Q: What is the target, and where does the nanobody sit? These are the starting sequences.

Target: MDIYRFSISWARLYPHGDEETPNEEGIKFYDHIFKEVHKAGMRIFLTMNHYAVPLYLVEHYGGWTNRKLIEFYERFATVLFENWGEYIDYFLP

Nanobody: QLQLVESGGGLVQAGGSMRLSCAASRNIEDFVMGWHRQAPGKQRELVAKIAGGLTYYADSVKGRFTISRDNTKNTVYLQMNSLKVEDTAVYYCAAATEEYPDDYWGQGTQVTVSS

A: It is a family 1 glycosylhydrolase from Catenibacterium mitsuokai, or part of one. The site spans helical residues between Ala77 and Tyr87, the stretch from Ile88 to Pro93, and strand residues Ile3, Arg43 and Phe45. Numbering is sequential along each chain, with no antibody scheme. All structures and binding effects are computed and untested by experiment.

Q: What's the binding outcome of the first trial, G52Y/E99Y/P101L?

A: A predicted improvement, making this the template, the design that further replacements build on. In CDR2, Gly52 has no steady contact, whereas Tyr52 lies against target Phe91 and Pro93; binder Ala51 also reaches Phe91. In CDR3, neither residue at 99 engages, and Leu101 trades proline's contacts with target Met1 and Arg43 for a graze of Arg43 and Tyr90. The ring at 52 plausibly helps, but is not isolated here.

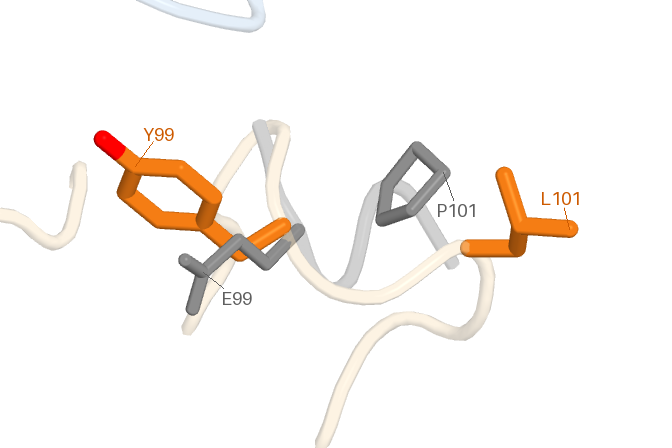
P101L and E99Y, with the old binder overlaid on the new pose, old side chains gray, new ones orange, and no target residues (otherwise blue) close enough to draw. Throughout, dashed lines are the polar contacts of just the one model drawn; the discussion ignores those that don't recur across predictions.

Q: Is D102E a stronger binder, a weaker one, or no change?

A: No predicted change, so the template stays. Neither acid makes steady contact with the target.

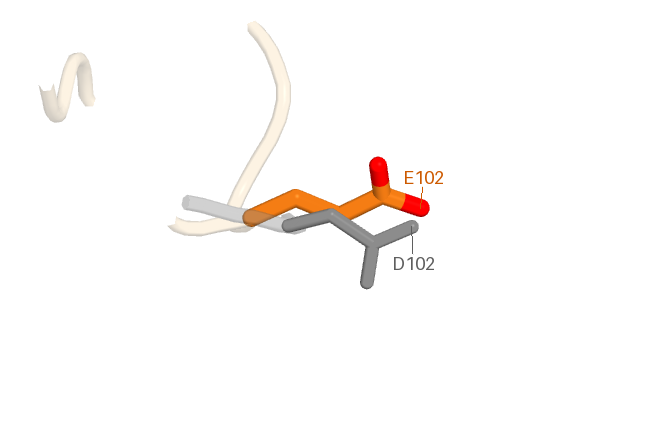
D102E, with no target residue close enough to draw.

Q: Can F31Y/Y52G/L101P be regarded as beneficial?

A: No, it is predicted to be detrimental. Gly52 gives up target Phe91 and Pro93, and binder Val32 loses target Tyr90. Position 31 stays unengaged and 101 marginal, so the missing ring is the likeliest cause.

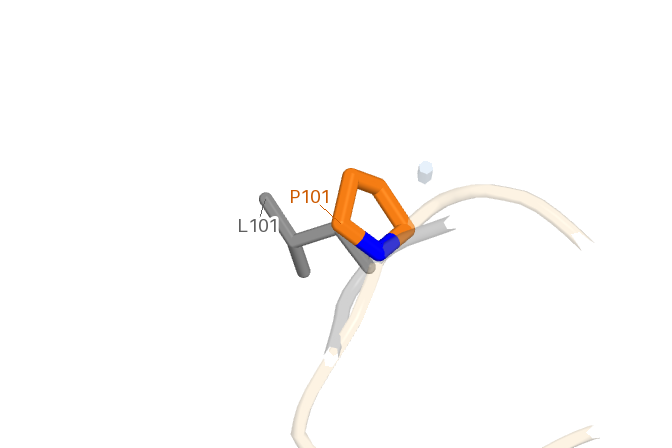
L101P, with no target residue in drawing range.

Q: Would Y52M bind better or worse than the template?

A: Worse, by prediction. Methionine still meets target Phe91 and Pro93, but a flat, rigid ring probably fits them better than a flexible chain.

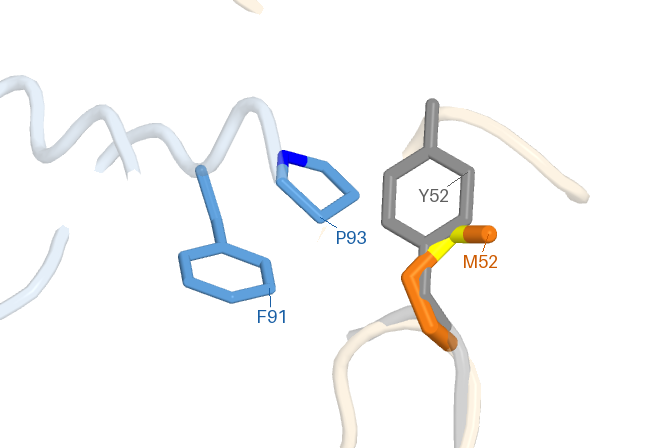
Y52M beside target Phe91 and Pro93.

Q: What's the outcome of Y52Q/Y56R/T97I?

A: A large predicted reduction in binding. The variant has no reliable placement, so its contacts are unknown. Thr97 only skims target Tyr90, but two engaged CDR2 rings disappear: Tyr52, and Tyr56, which covers target Phe81, Gly85 and Glu86 and hydrogen-bonds to Glu86. Either loss could matter.

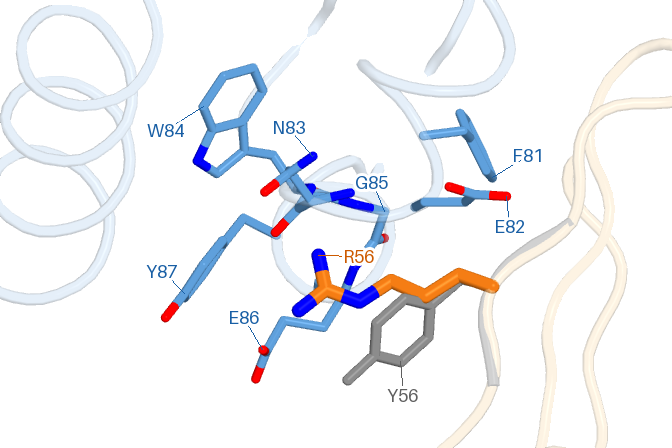
Y56R overlaid on the earlier pose, near target Phe81, Gly85 and Glu86.

Q: How would you sort V32W/Y56F/L101I: stronger, weaker or unchanged?

A: Much weaker in the model, with no dependable pose. Tryptophan may crowd the spot where Val32 meets target Tyr90, and Phe56 lacks the hydroxyl for bonding to target Glu86. Neither effect is separable from the change at 101.

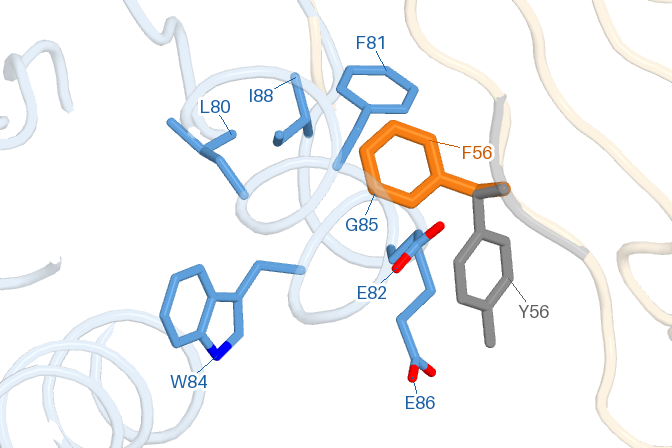
Y56F overlaid on the earlier pose, near target Phe81, Gly85 and Glu86.

Q: Is V32Q beneficial for engaging the target?

A: No, it is predicted to be strongly detrimental. Valine in this CDR1 position rests on target Tyr90, while the variant finds no convincing pose. A polar amide may be costly to bury there.

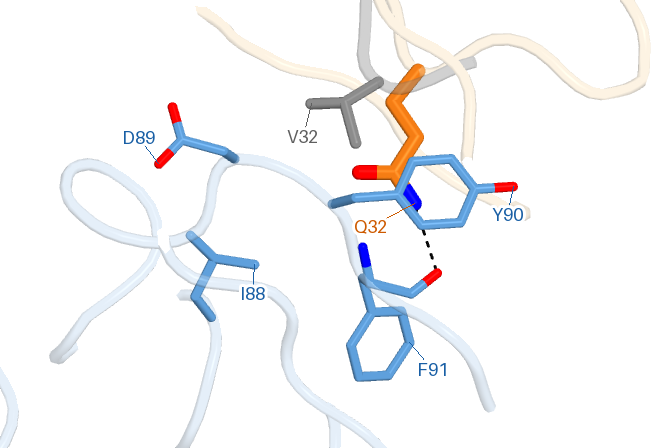
V32Q beside target Ile88, Asp89, Tyr90 and Phe91.

Q: Would K49R/L54M/T97L bind better or worse?

A: Far worse, as modeled, and its placement is uncertain. In the template's CDR2, Lys49 hydrogen-bonds to the backbone of target Gly85, Glu86 and Ile88, while Leu54 nestles against target Ala77, Phe81 and Phe91. Arginine's broad head or methionine's different shape could spoil these fits, though Leu97 may contribute too.

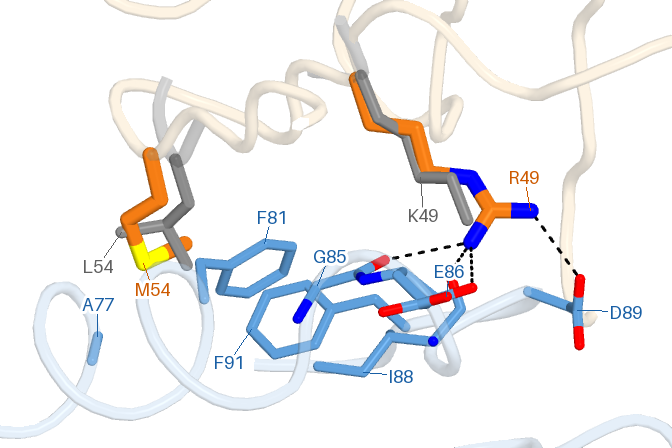
K49R and L54M near target Ala77, Phe81, Gly85, Glu86, Ile88 and Phe91.

Q: What does L54I do to binding?

A: It brings a large predicted reduction. Isoleucine keeps leucine's partners, but binder Tyr56 loses its hydrogen bond to target Glu86. Branching nearer the backbone may disturb CDR2, although the contacts hardly explain so large a drop.

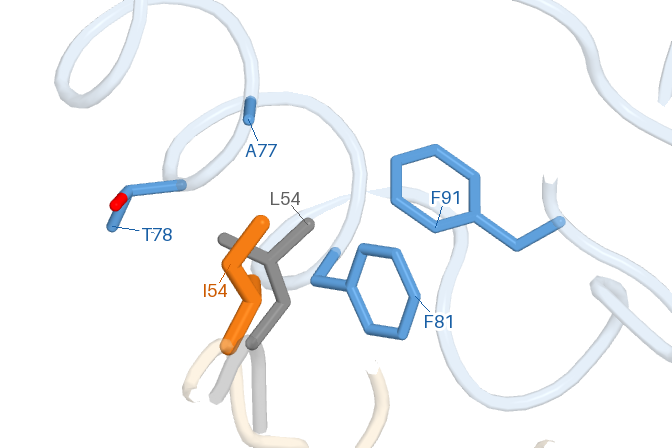
L54I among target Ala77, Thr78, Phe81 and Phe91.

Q: Stronger, weaker or unchanged: where does V32I fall?

A: It is a weaker predicted binder. Isoleucine reaches beyond target Tyr90 to Ile88, Asp89 and Phe91. Touching more need not mean fitting better, and the extra carbon may crowd this stretch.

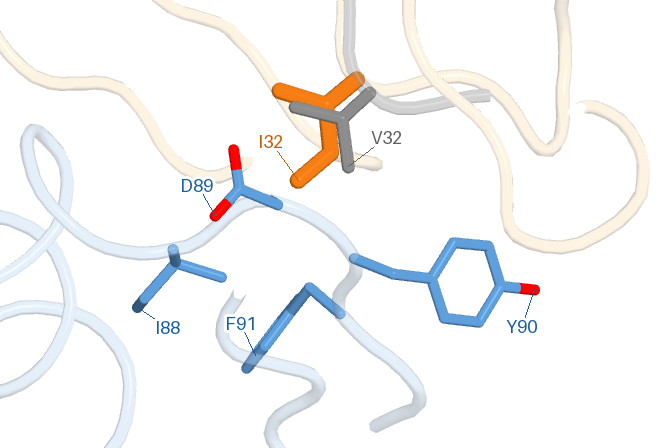
V32I beside target Ile88, Asp89, Tyr90 and Phe91.

Q: Can D30N/E98P/D102E be considered beneficial?

A: Yes, it is predicted to be, and becomes the template. Position 98 keeps target Phe45 and exchanges Tyr90 for Leu92. Binder Leu101 now settles on target Ile3 and Phe45, and Val32 gains target Phe91. Asn30 stays unengaged, and Glu102, neutral alone earlier, just brushes target Tyr90. Proline may shape CDR3 favorably, but its share is not isolated.

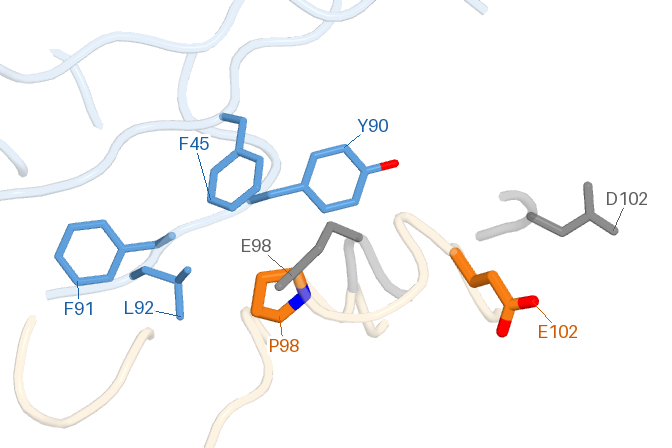
E98P and D102E near target Phe45, Tyr90, Phe91 and Leu92.

Q: Would V32I/L101Y/D103S bind better or worse than this template?

A: Worse, by prediction. Ser103 loses aspartate's salt bridge to target Arg43 and hydrogen bond to Tyr90. Tyr101 preserves leucine's contacts, while Ile32, already unfavorable alone, adds target Ile88. Both the lost charge and the bulk at 32 may count.

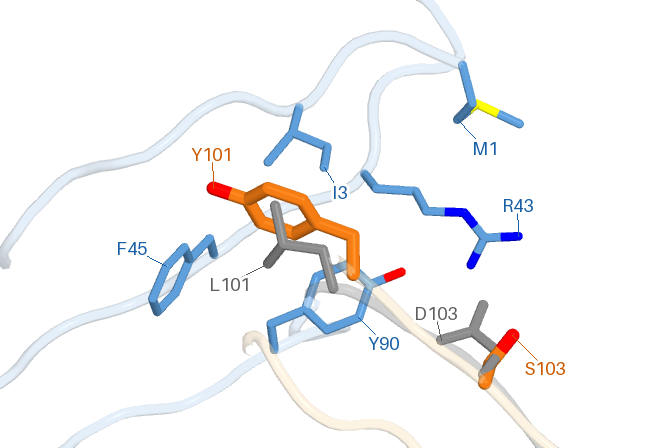
L101Y and D103S near target Ile3, Arg43, Phe45 and Tyr90.

Q: What's the binding outcome of T97D/P98E/L101P?

A: A predicted reduction. Pro101 loses leucine's hold on target Ile3 and Phe45 and its backbone hydrogen bond to Tyr90. Binder Asp103 also loses its bond to that tyrosine, Glu98 swaps target Leu92 for Tyr90, and position 97 remains peripheral. This suggests a less well seated CDR3.

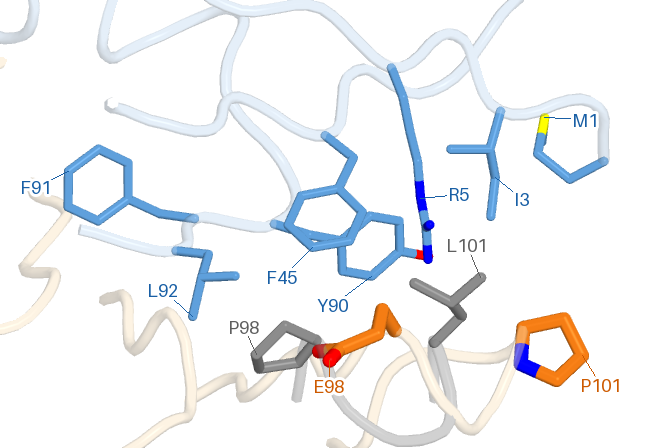
P98E and L101P near target Ile3, Phe45, Tyr90 and Leu92.

Q: Is T97D alone stronger, weaker or unchanged?

A: Stronger in the model, and it becomes the template. Like threonine, aspartate only grazes target Tyr90, and binder Pro98 loses target Phe45, so the contacts do not explain the gain. The previous trial's loss therefore probably comes from its other replacements.

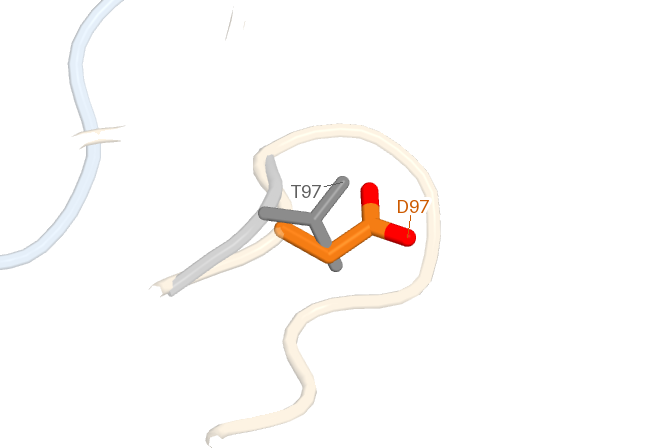
T97D, with no target residue near enough to draw.

Q: Does Y52G/Y99E/L101P benefit binding?

A: No, it is predicted to be strongly detrimental. Gly52 abandons target Phe91 and Pro93, and Glu99 loses the contact Tyr99 makes with target Leu92 in this template. Pro101 keeps target Ile3 and Tyr90 but loses Phe45 and the backbone hydrogen bond. Contacts regained by binder Tyr56 and Pro98 apparently cannot compensate.

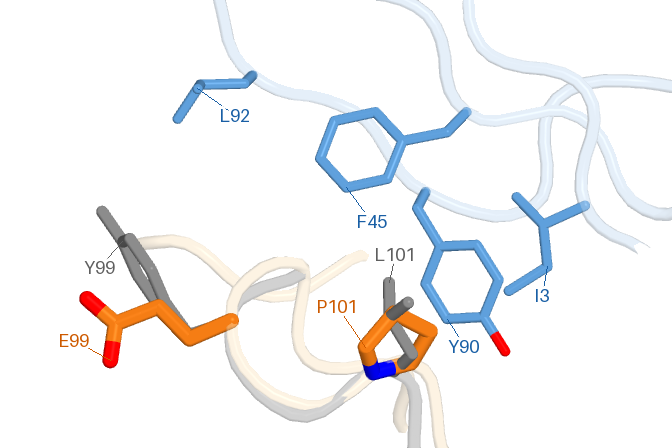
L101P and Y99E near target Ile3, Phe45, Tyr90 and Leu92.

Q: Would Y52F/Y56G/Y99F bind better or worse?

A: Worse, as modeled. Both phenylalanines keep the tyrosines' contacts, but Gly56 scarcely reaches target Gly85 and Glu86. Binder Lys49 gains a salt bridge to target Asp89 while losing its bond to Gly85, and binder Asp59 nears the like-charged target Glu86. Removing the ring at 56 is the likeliest cause, though it is not tested alone.

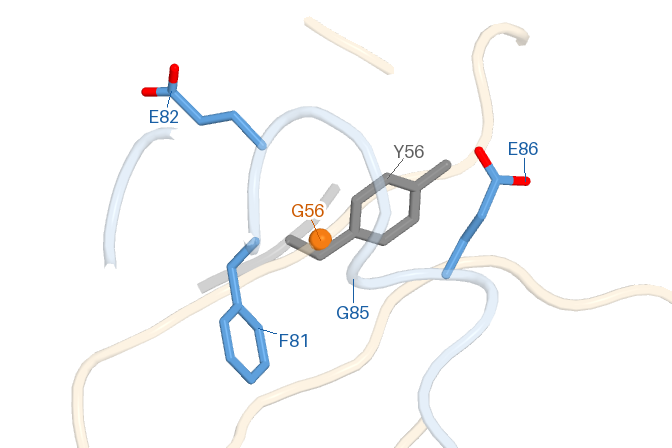
Y56G beside target Phe81, Glu82, Gly85 and Glu86.

Q: Which design comes out best overall?

A: The one carrying D30N/G52Y/T97D/E98P/E99Y/P101L/D102E. It is predicted to bind far better than the start, with moderate confidence in its interface.

Final sequence: QLQLVESGGGLVQAGGSMRLSCAASRNIENFVMGWHRQAPGKQRELVAKIAYGLTYYADSVKGRFTISRDNTKNTVYLQMNSLKVEDTAVYYCAAADPYYLEDYWGQGTQVTVSS

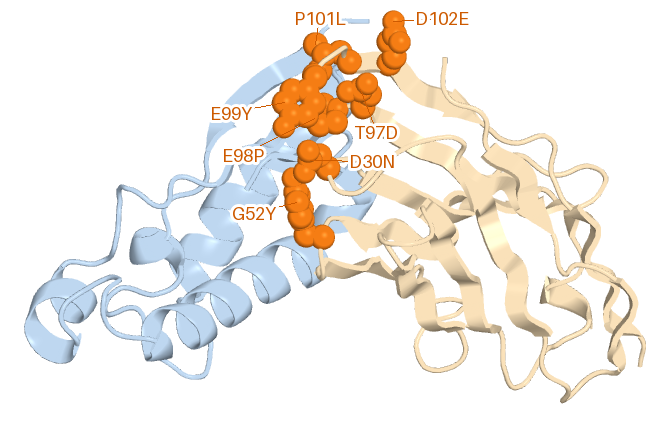
The whole final complex, with the target pale blue, the binder pale orange and side chains that differ from the start as orange spheres.

Q: What does this target want from a binder?

A: The predictions favor closely fitted hydrophobic side chains with polar anchors. In CDR2, that means an aromatic residue at 52 against target Phe91 and Pro93, leucine at 54 against Ala77, Phe81 and Phe91, tyrosine at 56 over Gly85 and Glu86, and lysine at 49 bonding to the nearby backbone. In CDR1, they favor a compact valine at 32 against target Tyr90 and Phe91.

In CDR3, they favor Pro98 and Tyr99 on target Leu92, Leu101 on target Ile3, Phe45 and Tyr90, Asp103 paired with target Arg43, and, for unclear reasons, Asp97. Only the preferences at 32, 52, 54 and 97 rest on single replacements.

The models argue against larger or polar residues at 32, isoleucine at 54 and methionine at 52 and, less directly, against glycine at 52 or 56, proline at 101 and losing the acid at 103.